# Mutating a minibinder against PaaI

A tryptophan set among alanines on a helix marks this site on the bacterial hydroxyphenylacetyl-CoA thioesterase PaaI.

Target sequence: MRSIVDVSPVPRGACLGAASAKEQQTPDTSDRLDVTVNCRFVNLVSQEGDFVDDRLAERVAAAMWAEDAASVGLGMRIVDVGAGRATVEMTIRDDMVNGHGMAHGGFVFALADSAFSFACNSGNVTTVAQACDIVFVAPAQRGDVLVAEAVGRASYGRNGIYDVTVRCGDQLIAEFRGRSRQIGGTIVEEHA

Starting 63-residue binder: PPRLMEVPAKDGDDLLAVLRERDPNATAEYDPVENAVLVTFEGHEYIFYKRKNVDAWMGALLD

In silico complex, binder last:
């Protein structure tokens, strides 16, 4: 049954993450959709080695990314994922700014929310946002590459708290806190 | 090996053809439970999910 089994789409993850130093190519998101003979393969950098929970998080992120029209449409890219964490980036395009070249805050919020979603779903229990708040610290400008880094802070029952920083280089753009709630069900099949 | 990779391809047969440009021994098998393609590529196992409305696949390392 084609696509009818999905009651609601999960956010699709970002595209390719940063390559490892050994395999790093110049980052260029446009080449990922090129059908030329050379595939663009980019390693996510992992500093902690291969943990089972991180492997699950990576699989969940790939599955979520496949269905995530919103994050893909906004040009987001997954940089790193792991248990309770995710890093997502997005470039501020010409269609995201006002007449002064400053990004509308809603796009900054969407990036932070996407990183939060990948982090809180990383354990393969379907999880939704219950409440979020954001503080905009500095404006984002046309052409800025924003990096959102989400990390879990607390888990209690079905609830979670995640902090997200949004930066452009060393400049802090926003601070975001998400409160998540597990609603049951899984994103990927664990018996396989 | 890459832990996550994105491969431009329109379907599973095209995905395998693209991967075989780099690893001629790559294999692919459809997994109807996950609606995904299980791949061996450069000595490693991957699972690939077709991106909705985009001719690309997102793969995660299994081993």
């Amino acid at each position: 049954m084609r696509s009818i089994v999905d009651v609601s789409p999960v956010p699709r993850g970002a595209c390719l993450g940063a390559a490892s130093a050994k395999e790093q190519q110049t980052p260029d998101t446009s080449d990922r959709l090129d059908v030329t003979v050379n595939c663009r393969f980019v390693n996510l950098v992992s500093q902690e080695g291969d943990f089972v929970d991180d492997r699950l998080a990576e699989r969940v992120a790939a599955a979520m990314w496949a269905e995530d029209a919103a994050s893909v449409g906004l040009g987001m890219r997954i940089v790193d994922v792991g248990a309770g964490r995710a890093t997502v980036e997005m470039t501020i395009r010409d269609d995201m700014v006002n007449g002064h070249g400053m990004a509308h805050g809603g796009f900054v919020f969407a990036l932070a929310d996407s990183a939060f979603s990948f982090a809180c779903n990383s354990g393969n229990v379907t999880t939704v946002a219950q409440a979020c708040d954001i503080v905009f610290v500095a404006p984002a400008q046309r052409g800025d590459v924003l990096v959102a880094e989400a990390v879990g802070r607390a888990s209690y029952g079905r609830n979670g708290i995640y902090d997200v920083t949004v930066r452009c280089g060393d400049q802090l753009i926003a601070e975001f806190r998400g409160r998540s709630r597990q609603i049951g069900g899984t994103i990927v099949e664990e018996h396989a | 090996p890459p832990r996550l990779m994105e491969v431009p391809a329109k379907d599973g047969d095209d995905l395998l053809a693209v991967l075989r440009e780099r690893d001629p021994n790559a294999t692919a098998e459809y997994d109807p439970v996950e609606n995904a393609v299980l791949v061996t590529f450069e000595g490693h196992e991957y699972i690939f999910y077709k991106r909705k409305n985009v001719d690309a696949w997102m793969g995660a390392l299994l081993d």

Nothing here is measured in a lab: the structures are predicted, and a computed score decides each outcome. Every variant mutates the reference, meaning the best binder so far.

## E to N at position 34, V to G at 54

What do these two loop mutations do?

Prediction: The variant is superior by the score and becomes the reference. Position 34 loses its salt bridge to target R59 but keeps a hydrogen bond to the backbone of target E189. Position 54 stops grazing target V72, and the pose shifts. Neither mutation can be credited alone.

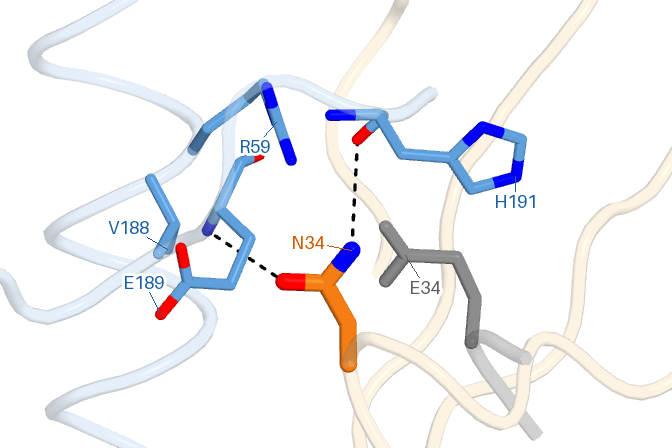
E to N at 34 (old side chain gray, new orange), with target R59 and E189 in blue. Each close-up shows one of several predicted models, with close polar atoms joined by dashes; some don't hold up in repeat predictions, and the text doesn't count them.

## G to A at position 12, L to D at 61

How does this helix and strand pair fare?

Prediction: Predicted binding is reduced. Position 12 has no lasting target contact either way. Binder L61 lies against target R55, whereas D61, in a different pose, only brushes target E58. The lost nonpolar contact may matter.

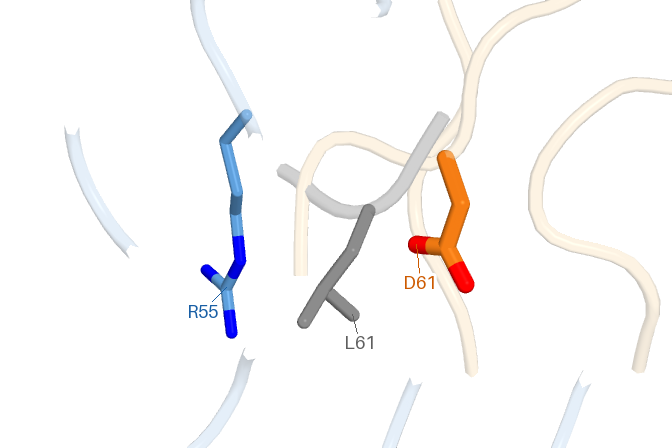
L to D at 61, with target R55.

## R to W at position 3, K to T at 10

What if two loop residues become neutral?

Prediction: This is predicted to destabilize the complex greatly. Binder R3 forms salt bridges with target D50 and E58, which tryptophan cannot replace, while K10 has no stable contact. No reliable pose emerges.

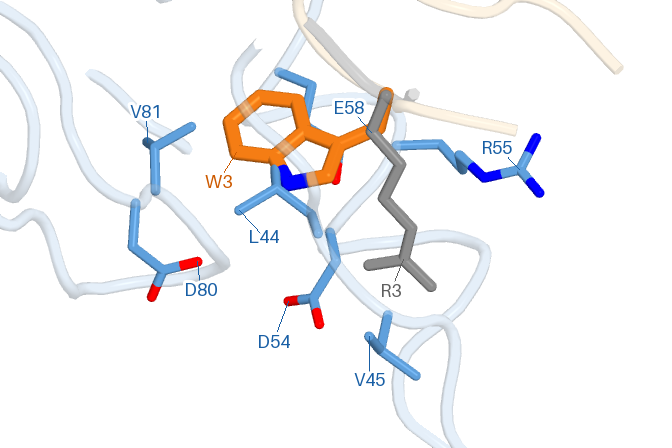
R to W at 3, overlaid on the reference pose, with target R55 and E58.

## D to I at position 11, L to F at 38

What follows from a loop isoleucine and a strand phenylalanine?

Prediction: The variant is far inferior by the score and cannot be placed confidently. Binder D11 has no persistent contact and L38 only skims target H191 and A192, so contacts explain little.

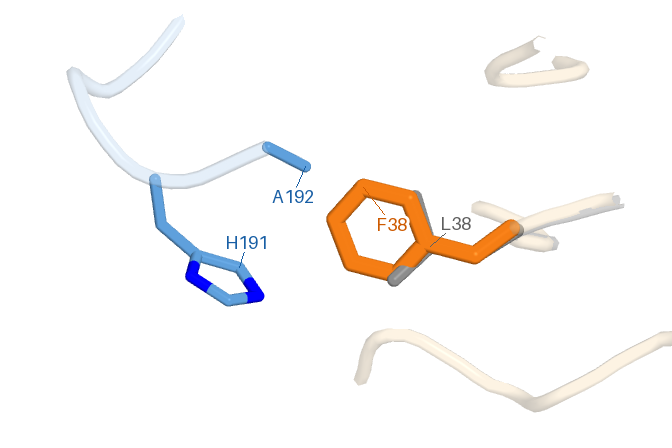
L to F at 38, overlaid on the reference pose, with target H191 and A192.

## R to Q at position 51, N to M at 53, D to S at 63

What happens when one loop and the final strand change together?

Prediction: Predicted binding is improved, and all three mutations carry forward. Position 51 stays against target W65 and trades target V72 for A66. Where N53 grazes target A69, M53 covers target A69, V72 and G73, plausibly suiting this nonpolar patch. Position 63 loses its backbone hydrogen bond to target R55.

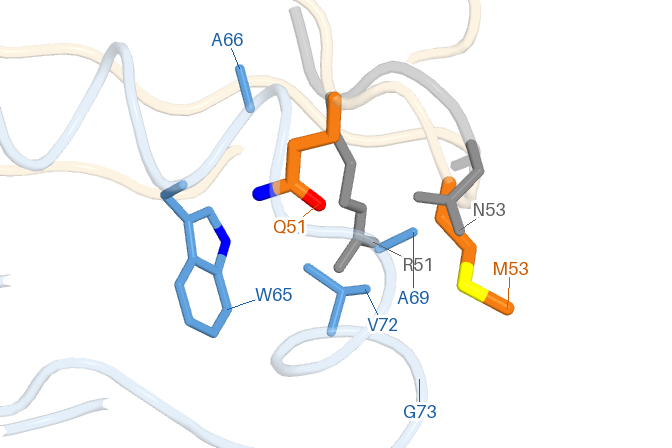
R to Q at 51 and N to M at 53, with target W65, A66, A69, V72 and G73.

## R to F at position 3, M to W at 58

How do aromatics fare at these loop and strand positions?

Prediction: They are predicted to diminish binding sharply, leaving no dependable pose. Phenylalanine cannot keep the salt bridge from binder R3 to target E58, and tryptophan may crowd target A62 and W65, where binder M58 rests.

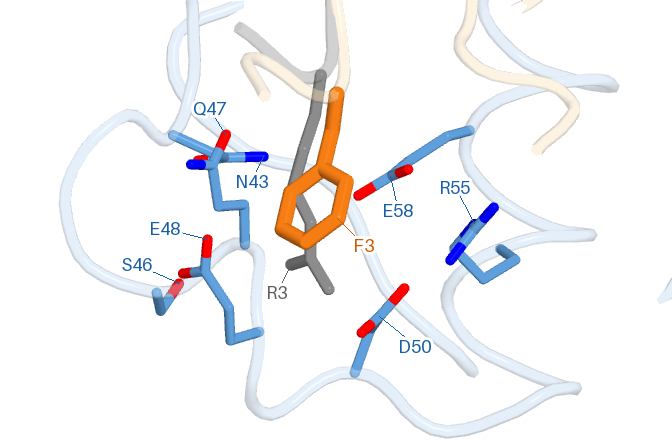
R to F at 3, with target D50, R55 and E58.

## R to E at position 22, Q to F at 51

What about reversing a helix charge and adding a ring to a loop?

Prediction: Predicted binding is greatly reduced, and the pose is uncertain. Binder R22 pairs with target D34, which glutamate could repel. Phenylalanine may also fit poorly where binder Q51 meets target W65 and A66.

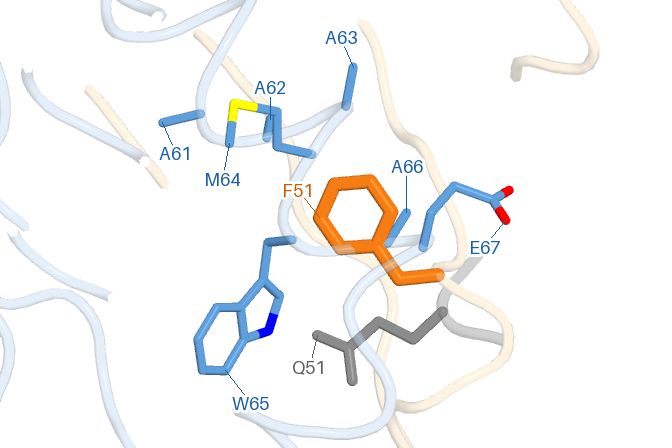
Q to F at 51, overlaid on the reference pose, with target W65 and A66.

## N to M at position 34, Y to W at 49

What do larger side chains do at these loop and strand positions?

Prediction: By the score, the variant is far inferior, with no trustworthy pose. Methionine lacks the amide of binder N34, which hydrogen bonds to the backbone of target E189. Tryptophan may be too bulky where binder Y49 meets target A62 and A63.

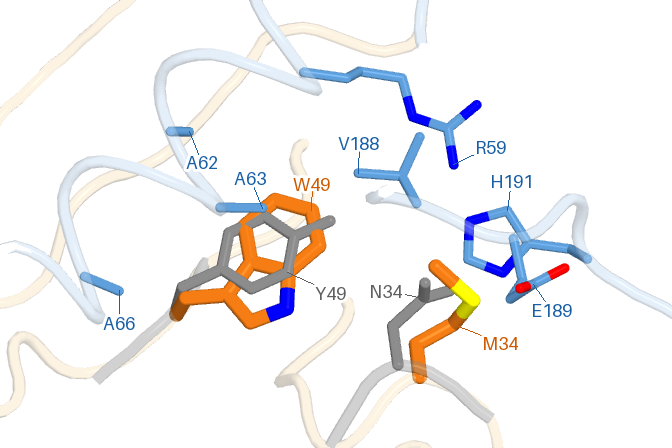
N to M at 34 and Y to W at 49, overlaid on the reference pose, with target A62, A63 and E189.

## G to A at position 12, W to F at 57

Do a helix alanine and a smaller strand aromatic matter?

Prediction: The pair is predicted to stabilize the complex and enters the reference. Neither position steadily touches the target, before or after, so the effect is probably indirect. The pose shifts, binder Q51 gains a hydrogen bond to target W65, and binder R22 reaches target I4.

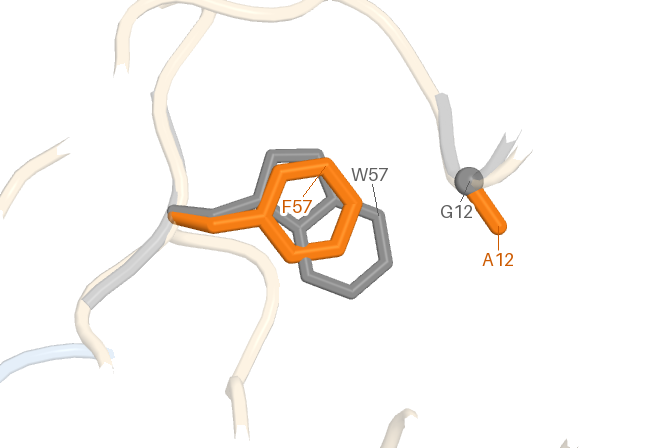
G to A at 12 and W to F at 57, old binder overlaid on the new pose, with no target residue in range.

## V to K at position 33, Q to N at 51

What if one loop gains a charge and another a shorter amide?

Prediction: Predicted binding is strongly reduced. Binder V33 sits against target E189 and H191, while K33 merely brushes target E189 and E190. Binder N51 keeps target A66 but loses W65, perhaps for lack of reach.

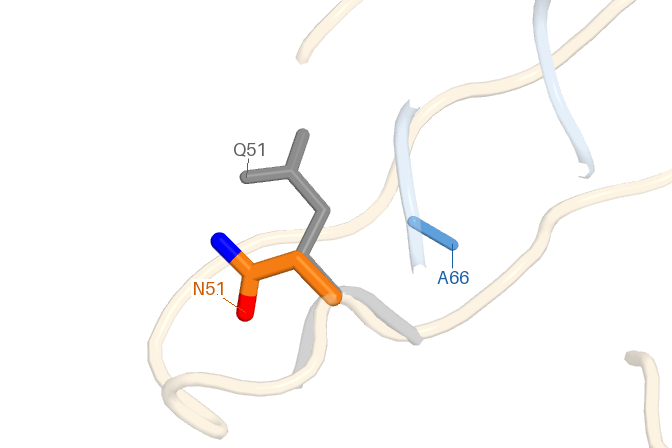
Q to N at 51, old binder overlaid on the new pose, with target A66.

## D to L at position 14, L to R at 38, K to Y at 52

How does this helix, strand and loop trio perform?

Prediction: It is predicted to destabilize the complex severely, and the pose is unresolved. The mutations remove the charges that pair binder D14 with target R2 and binder K52 with target E67. They also put a charge where L38 meets target H191. Any of these could contribute.

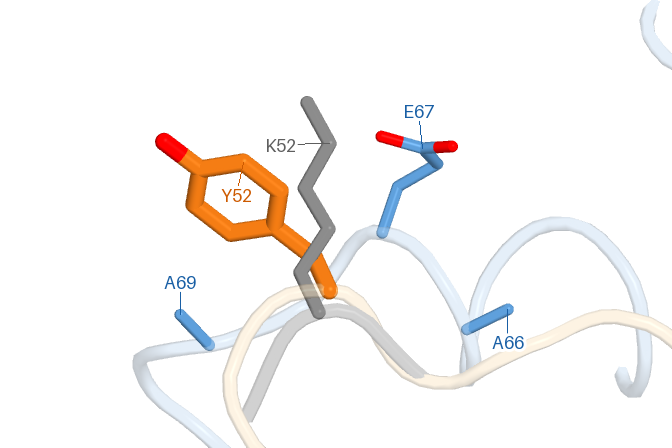
K to Y at 52, overlaid on the reference pose, with target A66, E67 and A69.

## N to E at position 34, M to N at 53

What does restoring two original loop residues do?

Prediction: The result is inferior by the score. Binder E34 regains its salt bridge to target R59, but N53 holds only target A69, losing V72 and G73. The hydrogen bond from binder Q51 to target W65 also disappears. The losses seem to outweigh the bridge.

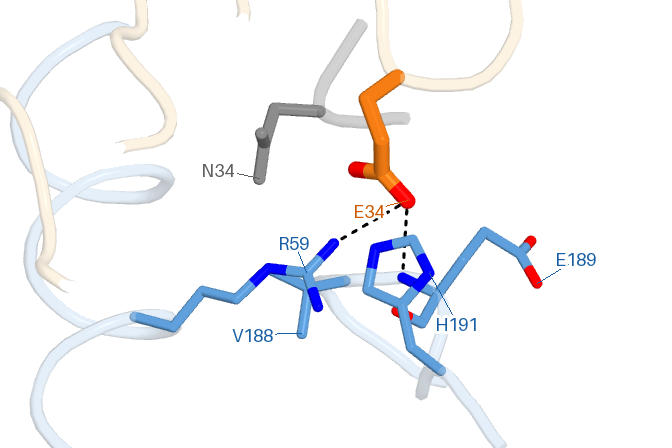
N to E at 34, with target R59 and E189.

## Q to F at position 51, M to N at 53, L to V at 62

What comes of two loop mutations plus a smaller strand residue?

Prediction: Together they are predicted to diminish binding greatly. Binder F51 touches target W65, A66 and V72 but loses the hydrogen bond, and N53 retains only a glancing contact with target A69. Position 62 loses its backbone hydrogen bond to target R55 and its contact with target R59.

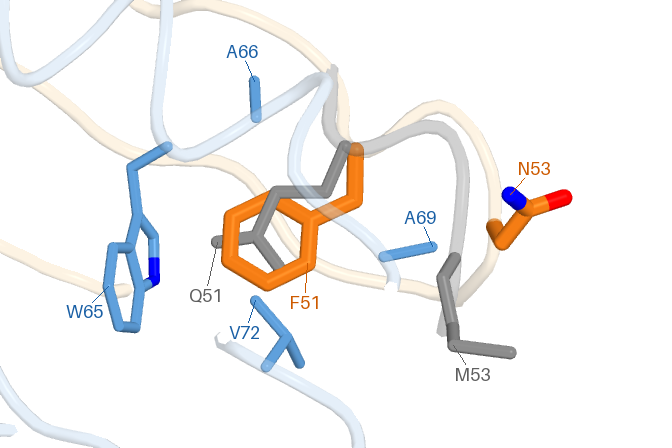
Q to F at 51 and M to N at 53, old binder overlaid on the new pose, with target W65, A66, A69 and V72.

## F to A at position 41, K to R at 50

How do these strand mutations fare?

Prediction: Predicted binding is essentially unchanged, so the reference stays. Before and after, position 41 lacks lasting contact and position 50 only grazes target A66, which may explain the tolerance.

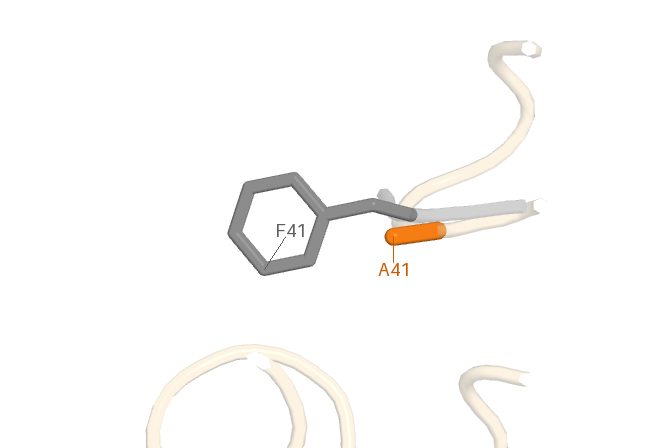
F to A at 41, old binder overlaid on the new pose, with no target residue in range.

## E to T at position 45, S to D at 63

What if one strand loses an acid and another gains one?

Prediction: The variant is about level by the score and is not kept. Position 45 remains out of steady contact, and either residue at 63 just skims target R55. Binder L62 loses its backbone hydrogen bond to that arginine at no evident net cost.

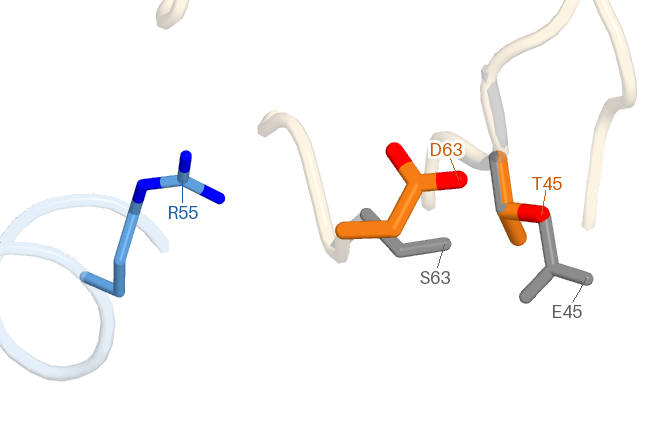
S to D at 63 and E to T at 45, old binder overlaid on the new pose, with target R55.

## R to Y at position 3, D to L at 31

What happens without these loop and strand charges?

Prediction: Predicted binding is sharply reduced, and no convincing pose remains. Tyrosine cannot form binder R3's salt bridge to target E58, and a leucine side chain cannot replace binder D31's hydrogen bond to target H191. Both losses may count.

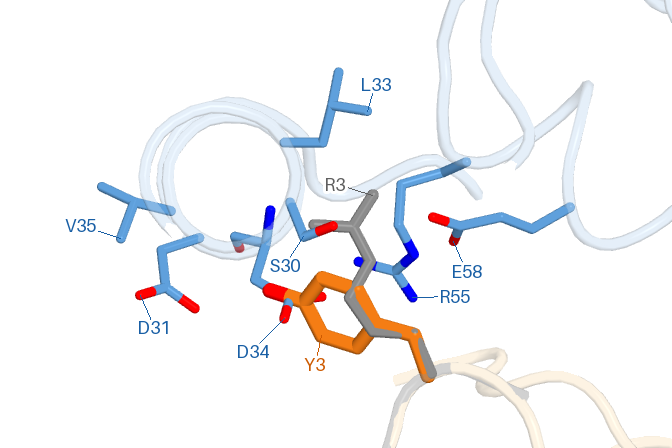
R to Y at 3, overlaid on the reference pose, with target R55 and E58.

## N to M at position 34, Q to I at 51

What if both loop amides become nonpolar?

Prediction: The variant is far inferior by the score. The hydrogen bonds to target E189 and W65 vanish, a likely cause. In the shifted pose, binder M34 only brushes target V72, and I51 skims target E58, R59 and A62.

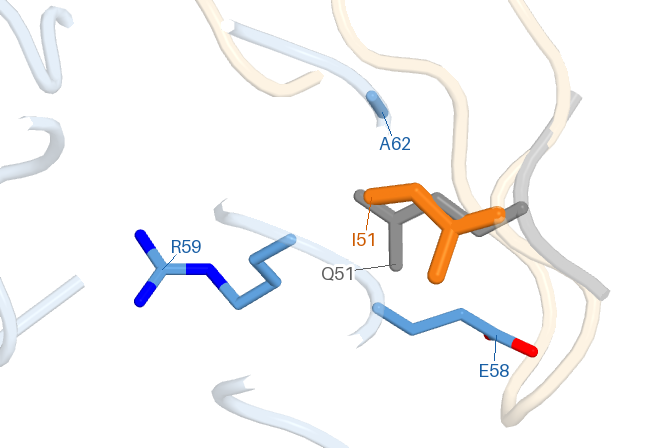
Q to I at 51, old binder overlaid on the new pose, with target E58, R59 and A62.

## What does this target want from a binder?

The best design, far superior to the start by the score, carries G to A at position 12, E to N at 34, R to Q at 51, N to M at 53, V to G at 54, W to F at 57 and D to S at 63.

Final sequence: PPRLMEVPAKDADDLLAVLRERDPNATAEYDPVNNAVLVTFEGHEYIFYKQKMGDAFMGALLS

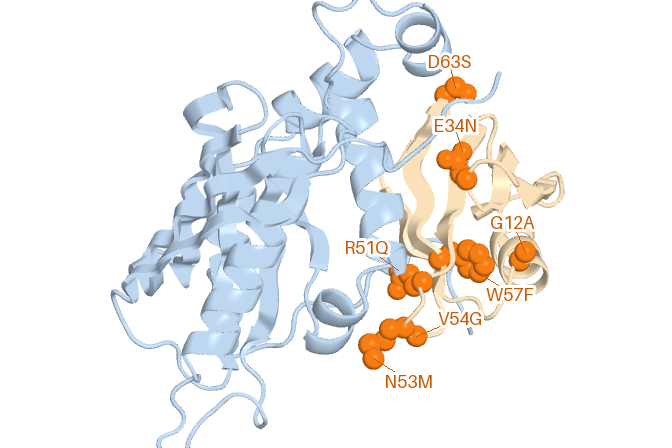
The final complex, target pale blue and binder pale orange, with side chains that differ from the start as orange spheres.

Because the mutations come in groups, preferences at single positions are inferences. Along the target's helical surface, the predictions favor binder Q51 hydrogen bonding to target W65, nonpolar M53 over target A69, V72 and G73, and binder Y49 and M58 against target A62. At the target's tail, they favor polar binder N34 and D31 bonding to target E189 and H191 respectively, with nonpolar binder V33 and L38 alongside. They also favor complementary charges: binder R3, D14 and K52 opposite target E58, R2 and E67.

The predictions disfavor variants with aromatics at binder position 3, tryptophan at 49 or 58, methionine at 34, aspartate at 61, or a shorter or nonpolar replacement for Q51.